Q: The target is a bacterial DUF1844 domain-containing protein: MDEKSAGGIDFYTFVLSLASSAFVHLGDAPHPDTGLPGKPDLALAHQTIDILAMLREKTKGNLTAEEEQFIDHLLTDLRLRYVSRQGGKPE

The starting binder is this nanobody: QLQLVESGGGLVQAGGSLRLSCTASGSAYFMGWFRQGPGKEREFVAVINVDSGFTYYVDSVKGRFTISRDNAKNTLYLQMNSLKSEDTAVYYCAASRGIHFGGDLYWGKGTRVTVSS

Predicted complex (target, then binder):
Amino acid sequence: MDEKSAGGIDFYTFVLSLASSAFVHLGDAPHPDTGLPGKPDLALAHQTIDILAMLREKTKGNLTAEEEQFIDHLLTDLRLRYVSRQGGKPE
Amino acid sequence: QLQLVESGGGLVQAGGSLRLSCTASGSAYFMGWFRQGPGKEREFVAVINVDSGFTYYVDSVKGRFTISRDNAKNTLYLQMNSLKSEDTAVYYCAASRGIHFGGDLYWGKGTRVTVSS
């Protein structure tokens, strides 16, 4: 029996799983095992955000208003964090 | 390897309240609650972003349910007020860590909530 999933996957669980992975690769939030920021991998962060963005586009017209708000808010947050990590502090 | 144990389910009259707890063996980026009612698919209830504390709720529970977390105890709560018969379900704690690509999603075994009229 797989401890990771017992009831299958749905839109919310899939989006949360991908968003969590993006947080890991951004490395700006406390890591759940250590409580400290992790080591960033911005290429993987970008890829994961792109996967979420592709999912958002491919589901256009097929989401409830709640689902749209959920993924759009997460994408906005992740994109802002990505840009911040990539550029560092403003010049 | 993250273990989640729910408690606090039971029988309650409509209009009543219950607080569910979920004790976790570690932390996650997101923690939340899903539920499965009789003859229904599992549905999203609420989630909290552990880092920011921002919360998301399904519309049917907004204003009645409050998700919260005690970071020191790695314990997730769901305060359920103004319960309705439609809230009858097995409630599952879930956590998403994302340590591996595609994310790590963990589930508890569930706690049963029955709302009687």

A: Every structure and binding outcome here is a computed prediction, not a measurement.

Q: Numbering sequentially along each chain, what does p.Tyr56His do, just after the binder's CDR2?

A: Predicted affinity rises sharply, and this mutant becomes the incumbent, the design that further mutations build on. Tyr56 rests against Phe70 and His73 on a target helix. The smaller histidine keeps the Phe70 contact, reaches Gln69 and hydrogen-bonds to His73, which suggests that a compact polar ring suits this spot. Elsewhere, binder Phe54 meets target Leu74, and binder Tyr29 bonds to the backbone of target Pro30.

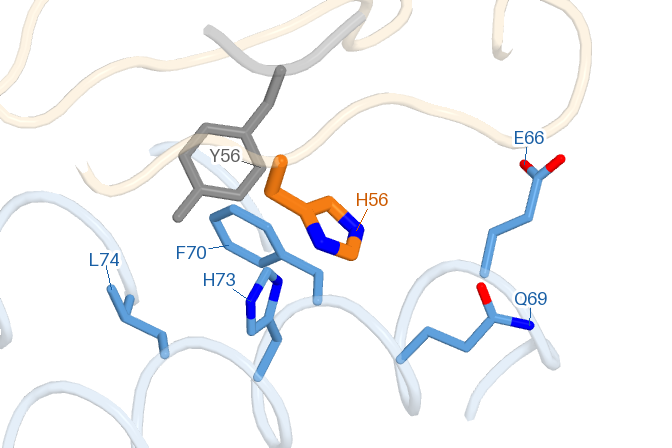
The p.Tyr56His site, with the old side chain gray, the new one orange, and target residues including Gln69, Phe70 and His73 blue. Each close-up shows one of several predicted models, with close polar atoms joined by dashes; only those that persist from model to model count as bonds in the text.

Q: What about p.Ser52Ala, within CDR2?

A: It comes out ahead in the prediction and is carried forward. Ser52 only grazes target Asp77 and Arg81, and alanine makes no lasting contact. Nearby, binder Val50 gains target Ala29, while binder Asp51 loses both Ala29 and Phe23. The loop may settle differently, but the contacts don't clearly explain the gain.

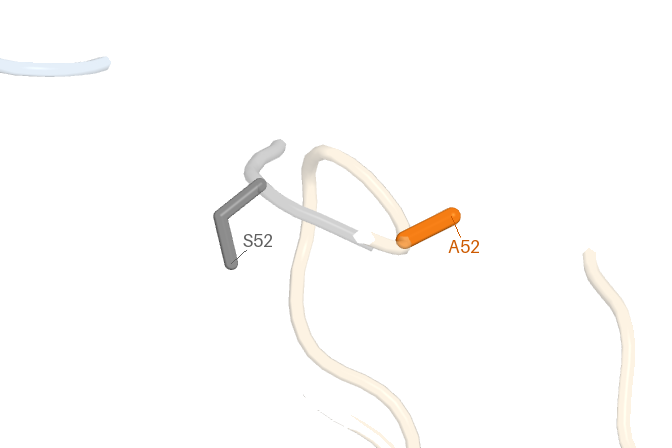
The p.Ser52Ala site, with the old binder overlaid on the new pose.

Q: What happens with the reversion p.His56Tyr?

A: Predicted affinity falls steeply, so His56 stays. Tyrosine covers the same target residues but trades the hydrogen bond to His73 for one to the Phe70 backbone. A bond to His73 in particular seems to matter.

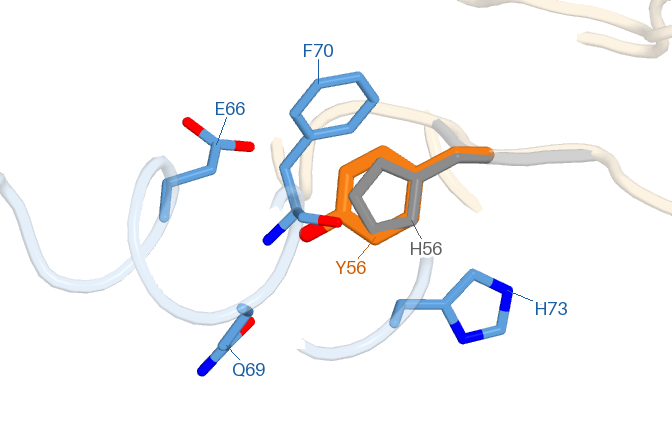
The p.His56Tyr site beside target Gln69, Phe70 and His73.

Q: And p.Phe30Asn in CDR1, together with p.His56Tyr?

A: This mutant comes out far behind in the prediction. Phe30 lies among target Leu16, Ala19, Ser20, Phe23 and Leu74, a mostly hydrophobic helical patch. Asparagine retains only Leu16 and a hydrogen bond to Ser20. The pose shifts, and Tyr56 again lacks the bond to target His73. Since the reversion is costly alone, asparagine's share is unclear.

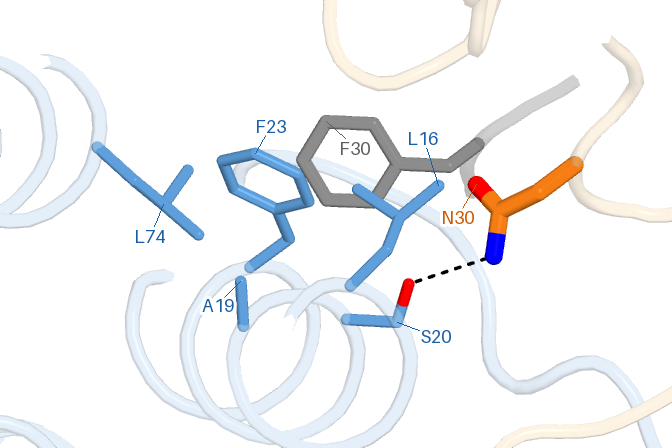
The p.Phe30Asn site among target Leu16, Ala19, Ser20, Phe23 and Leu74.

Q: How does p.Phe30Trp fare with p.Phe54Leu in CDR2?

A: The pair is predicted to weaken binding greatly and is dropped. Tryptophan touches target Leu16 and bonds to its backbone but loses the rest of Phe30's patch, perhaps because it is too bulky. Leu54 keeps Phe54's target neighbors, His73, Leu74 and Asp77, though without a flat ring. Either mutation could be responsible.

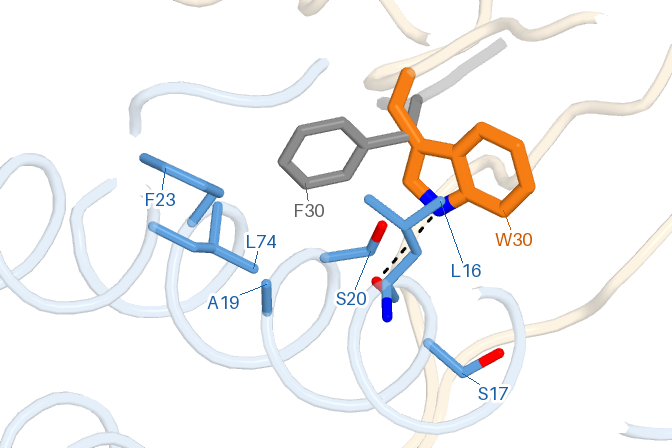
The p.Phe30Trp site with target Leu16, Ser20, Phe23 and Leu74.

Q: What does p.Ser27Ile do in CDR1?

A: Predicted affinity is about unchanged, and the incumbent stays. Serine hydrogen-bonds to the backbone of Pro32 in a target loop, whereas isoleucine leans against that proline. Binder Tyr29 also gains a bond to the target's Pro30 backbone, so gains and losses may cancel.

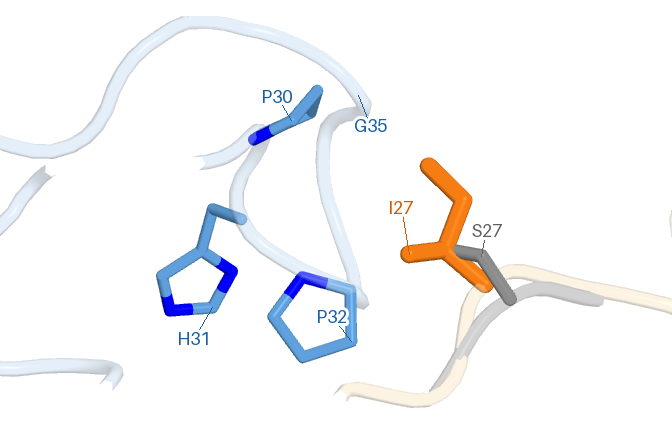
The p.Ser27Ile site near target Pro30, His31 and Pro32.

Q: And p.Gly102Ile, in CDR3?

A: It draws level in the prediction and is not kept. Glycine's backbone hydrogen-bonds to target Ser17. Isoleucine loses that bond and only brushes target Phe14 and Ser17, so its hydrophobic bulk apparently finds little to cover.

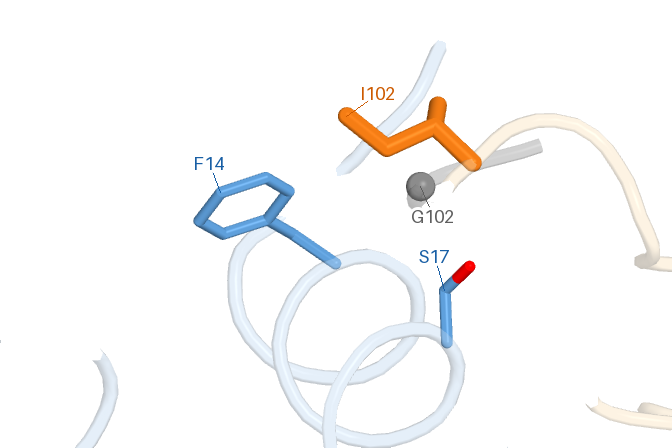
The p.Gly102Ile site beside target Phe14 and Ser17.

Q: What comes of combining p.Tyr29Phe and p.Phe54Tyr?

A: The combination is computed to be strongly unfavorable, leaving the incumbent in place. Without its hydroxyl, binder residue 29 loses target Phe23 and gains Pro30, while keeping Ser20, Val24, Ala29 and Pro32. Tyr54 touches the same residues as Phe54. These modest differences don't explain so large a loss or show which mutation causes it.

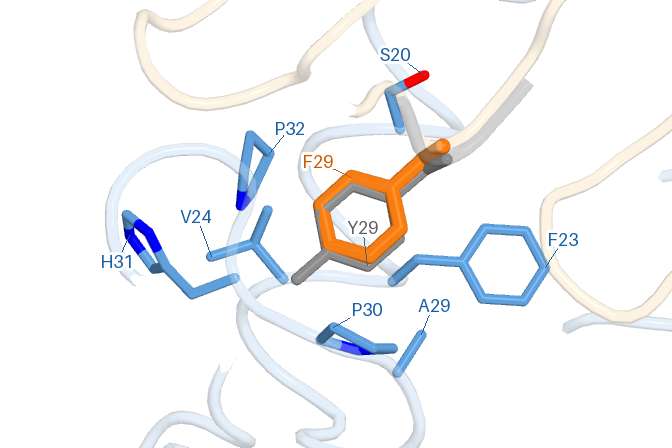
The p.Tyr29Phe site with target Phe23, Val24, Pro30 and Pro32.

Q: How about p.Ser27Leu?

A: Predicted binding holds steady, so Ser27 remains. Leucine gives up serine's bond to the target's Pro32 backbone and lies against Pro30 and Pro32. As with isoleucine, nonpolar contact with this loop seems an even trade.

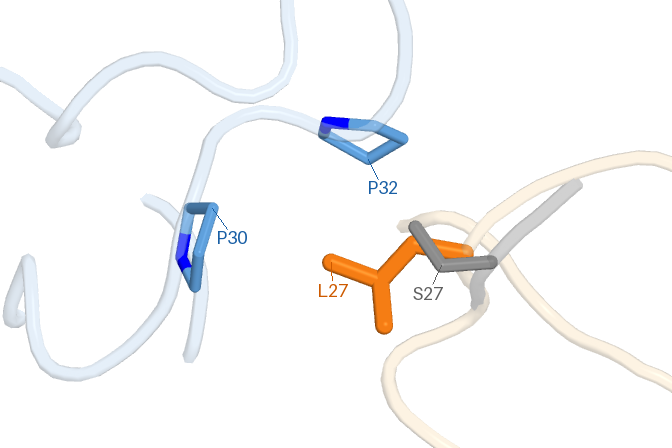
The p.Ser27Leu site beside target Pro30 and Pro32.

Q: What is the effect of p.Ser96Asn in CDR3?

A: It is computed to be roughly neutral and is not adopted. Serine hydrogen-bonds to target Ser20 through both backbone and side chain, while asparagine keeps only a side-chain bond. A small polar residue that reaches Ser20 may be enough.

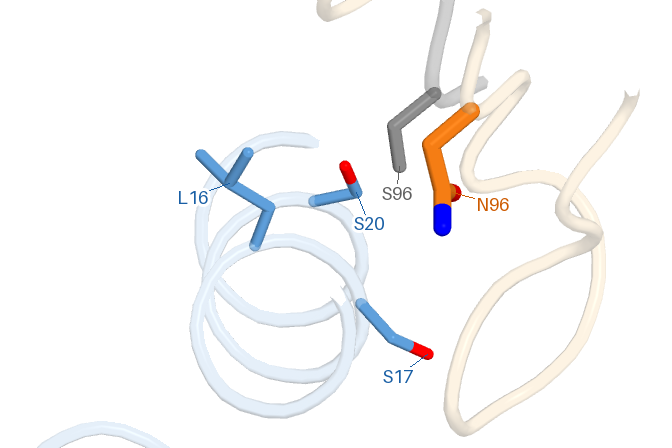
The p.Ser96Asn site with target Leu16, Ser17 and Ser20.

Q: And p.Phe54Tyr paired with p.His56Tyr?

A: Predicted affinity falls, and the incumbent stands. Binder residue 56 again swaps its bond to target His73 for one to the Phe70 backbone, but Tyr54 keeps its neighbors and now bonds to His73 itself. The loss is milder than with p.His56Tyr alone, so this replacement bond may partly compensate.

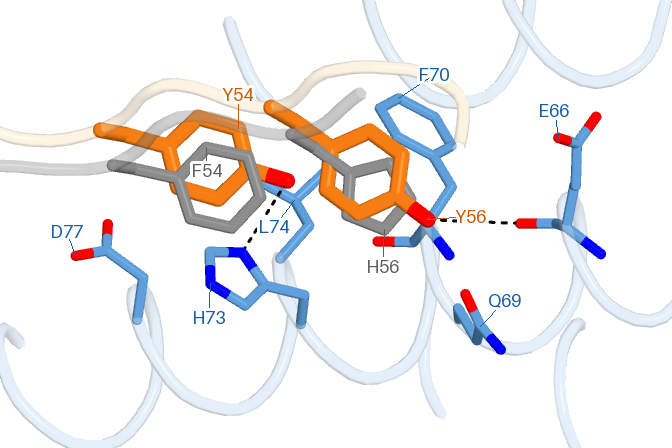
The p.Phe54Tyr and p.His56Tyr sites along target Phe70, His73, Leu74 and Asp77.

Q: What does p.Phe54Ile do?

A: It is predicted to weaken binding substantially and is set aside. Isoleucine still touches target His73, Leu74 and Asp77, so the contacts alone don't explain the result. A branched side chain may fit this helix surface less closely than a broad ring.

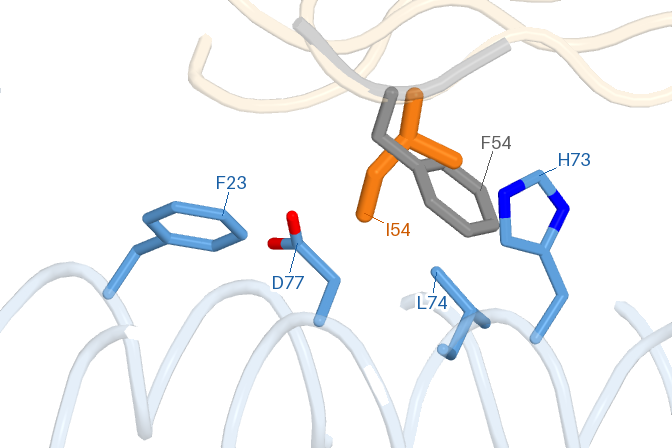
The p.Phe54Ile site with target Phe23, His73, Leu74 and Asp77.

Q: And p.Phe54His?

A: This mutant lands far behind in the prediction, so Phe54 stays. Histidine loses target His73 and Leu74 and scarcely reaches Asp77, while binder His56 loses its bond to His73. A ring alone seems insufficient, and phenylalanine's size and hydrophobicity probably count too.

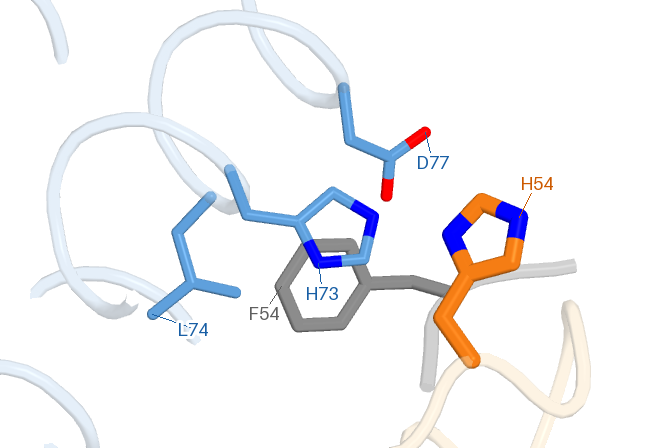
The p.Phe54His site beside target His73, Leu74 and Asp77.

Q: What about p.Phe30Tyr with p.Ile99Leu in CDR3?

A: Together they are predicted to strengthen binding, and this mutant becomes the incumbent. Tyr30 preserves the whole target patch of Leu16, Ala19, Ser20, Phe23 and Leu74, unlike asparagine or tryptophan. Leu99 rests on target His31 and Pro32, as isoleucine does. Elsewhere, the binder's Asp59 backbone gains a bond to target Glu66, and its Gly102 backbone loses one to Ser17. The contacts offer no clear cause, and neither mutation can be credited alone.

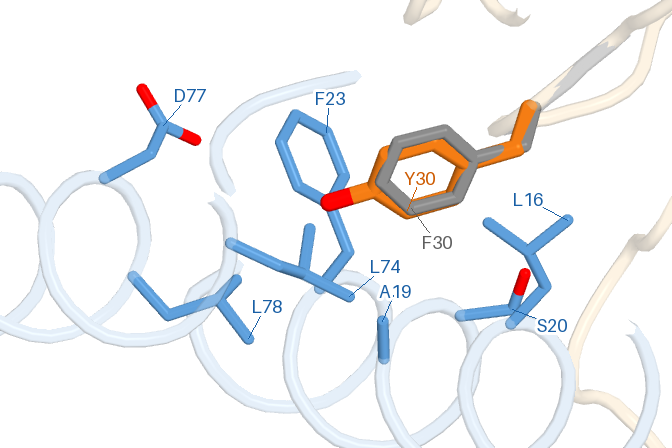
The p.Phe30Tyr site among target Leu16, Phe23, Leu74, Asp77 and Leu78.

Q: How do p.Thr55Val in CDR2 and p.Leu99Phe compare with that incumbent?

A: Predicted affinity hardly moves, and neither is retained. Binder residue 55 only skims target His73 as either threonine or valine. Phe99 adds target Val24 to His31 and Pro32, but binder Arg42 and Asp59 lose hydrogen bonds to target Ala6 and Glu66, possibly offsetting that contact.

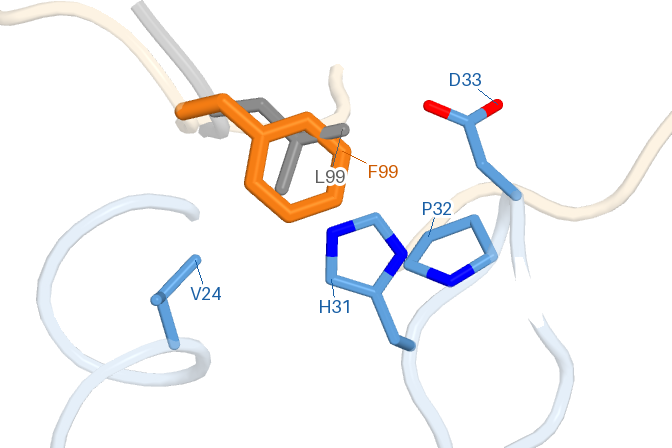
The p.Leu99Phe site near target Val24, His31, Pro32 and Asp33.

Q: And p.Leu105His, near the end of CDR3?

A: The prediction is essentially a tie, so Leu105 stays. Histidine keeps leucine's contact with target Thr13 and adds Ile9, while binder Arg42, Tyr92 and Trp107 lose contacts with target Ala6. The interface seems to rearrange without net benefit.

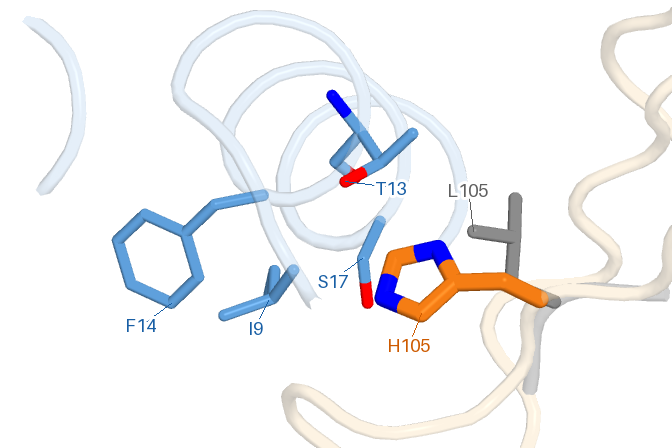
The p.Leu105His site with target Ile9, Thr13, Phe14 and Ser17.

Q: Which design is best overall?

A: The incumbent carrying p.Phe30Tyr, p.Ser52Ala, p.Tyr56His and p.Ile99Leu comes out far ahead of the start in the prediction, with a confidently modeled interface: QLQLVESGGGLVQAGGSLRLSCTASGSAYYMGWFRQGPGKEREFVAVINVDAGFTHYVDSVKGRFTISRDNAKNTLYLQMNSLKSEDTAVYYCAASRGLHFGGDLYWGKGTRVTVSS

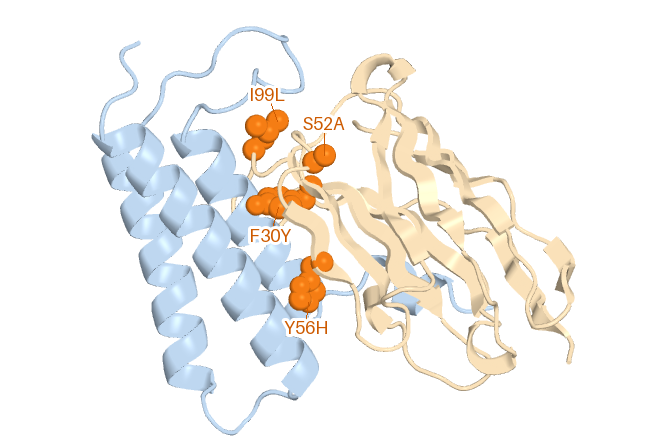
The final complex, with the target pale blue, the binder pale orange and the changed side chains as orange spheres.

Q: What does this target want from a binder?

A: The predictions favor histidine at binder position 56, hydrogen-bonded to target His73, and phenylalanine at 54, against His73, Leu74 and Asp77. They also favor alanine at 52, and tyrosine at 30 over the hydrophobic patch around target Leu16 and Phe23, paired with leucine at 99. In the model, binder Tyr29 spans target Phe23, Val24 and the adjoining loop, and a small polar residue at 96 bonds to target Ser20. Binder Arg42, Asp51 and Arg97 form salt bridges with target Asp10, Arg81 and Asp33, respectively, though no mutant tests them.

The predictions argue against tyrosine at 56 and isoleucine or histidine at 54. Asparagine or tryptophan at 30, phenylalanine at 29, and leucine or tyrosine at 54 are suspect, but appear only in double mutants. The larger side chains tried at 27, 96, 102 and 105 bring no predicted gain.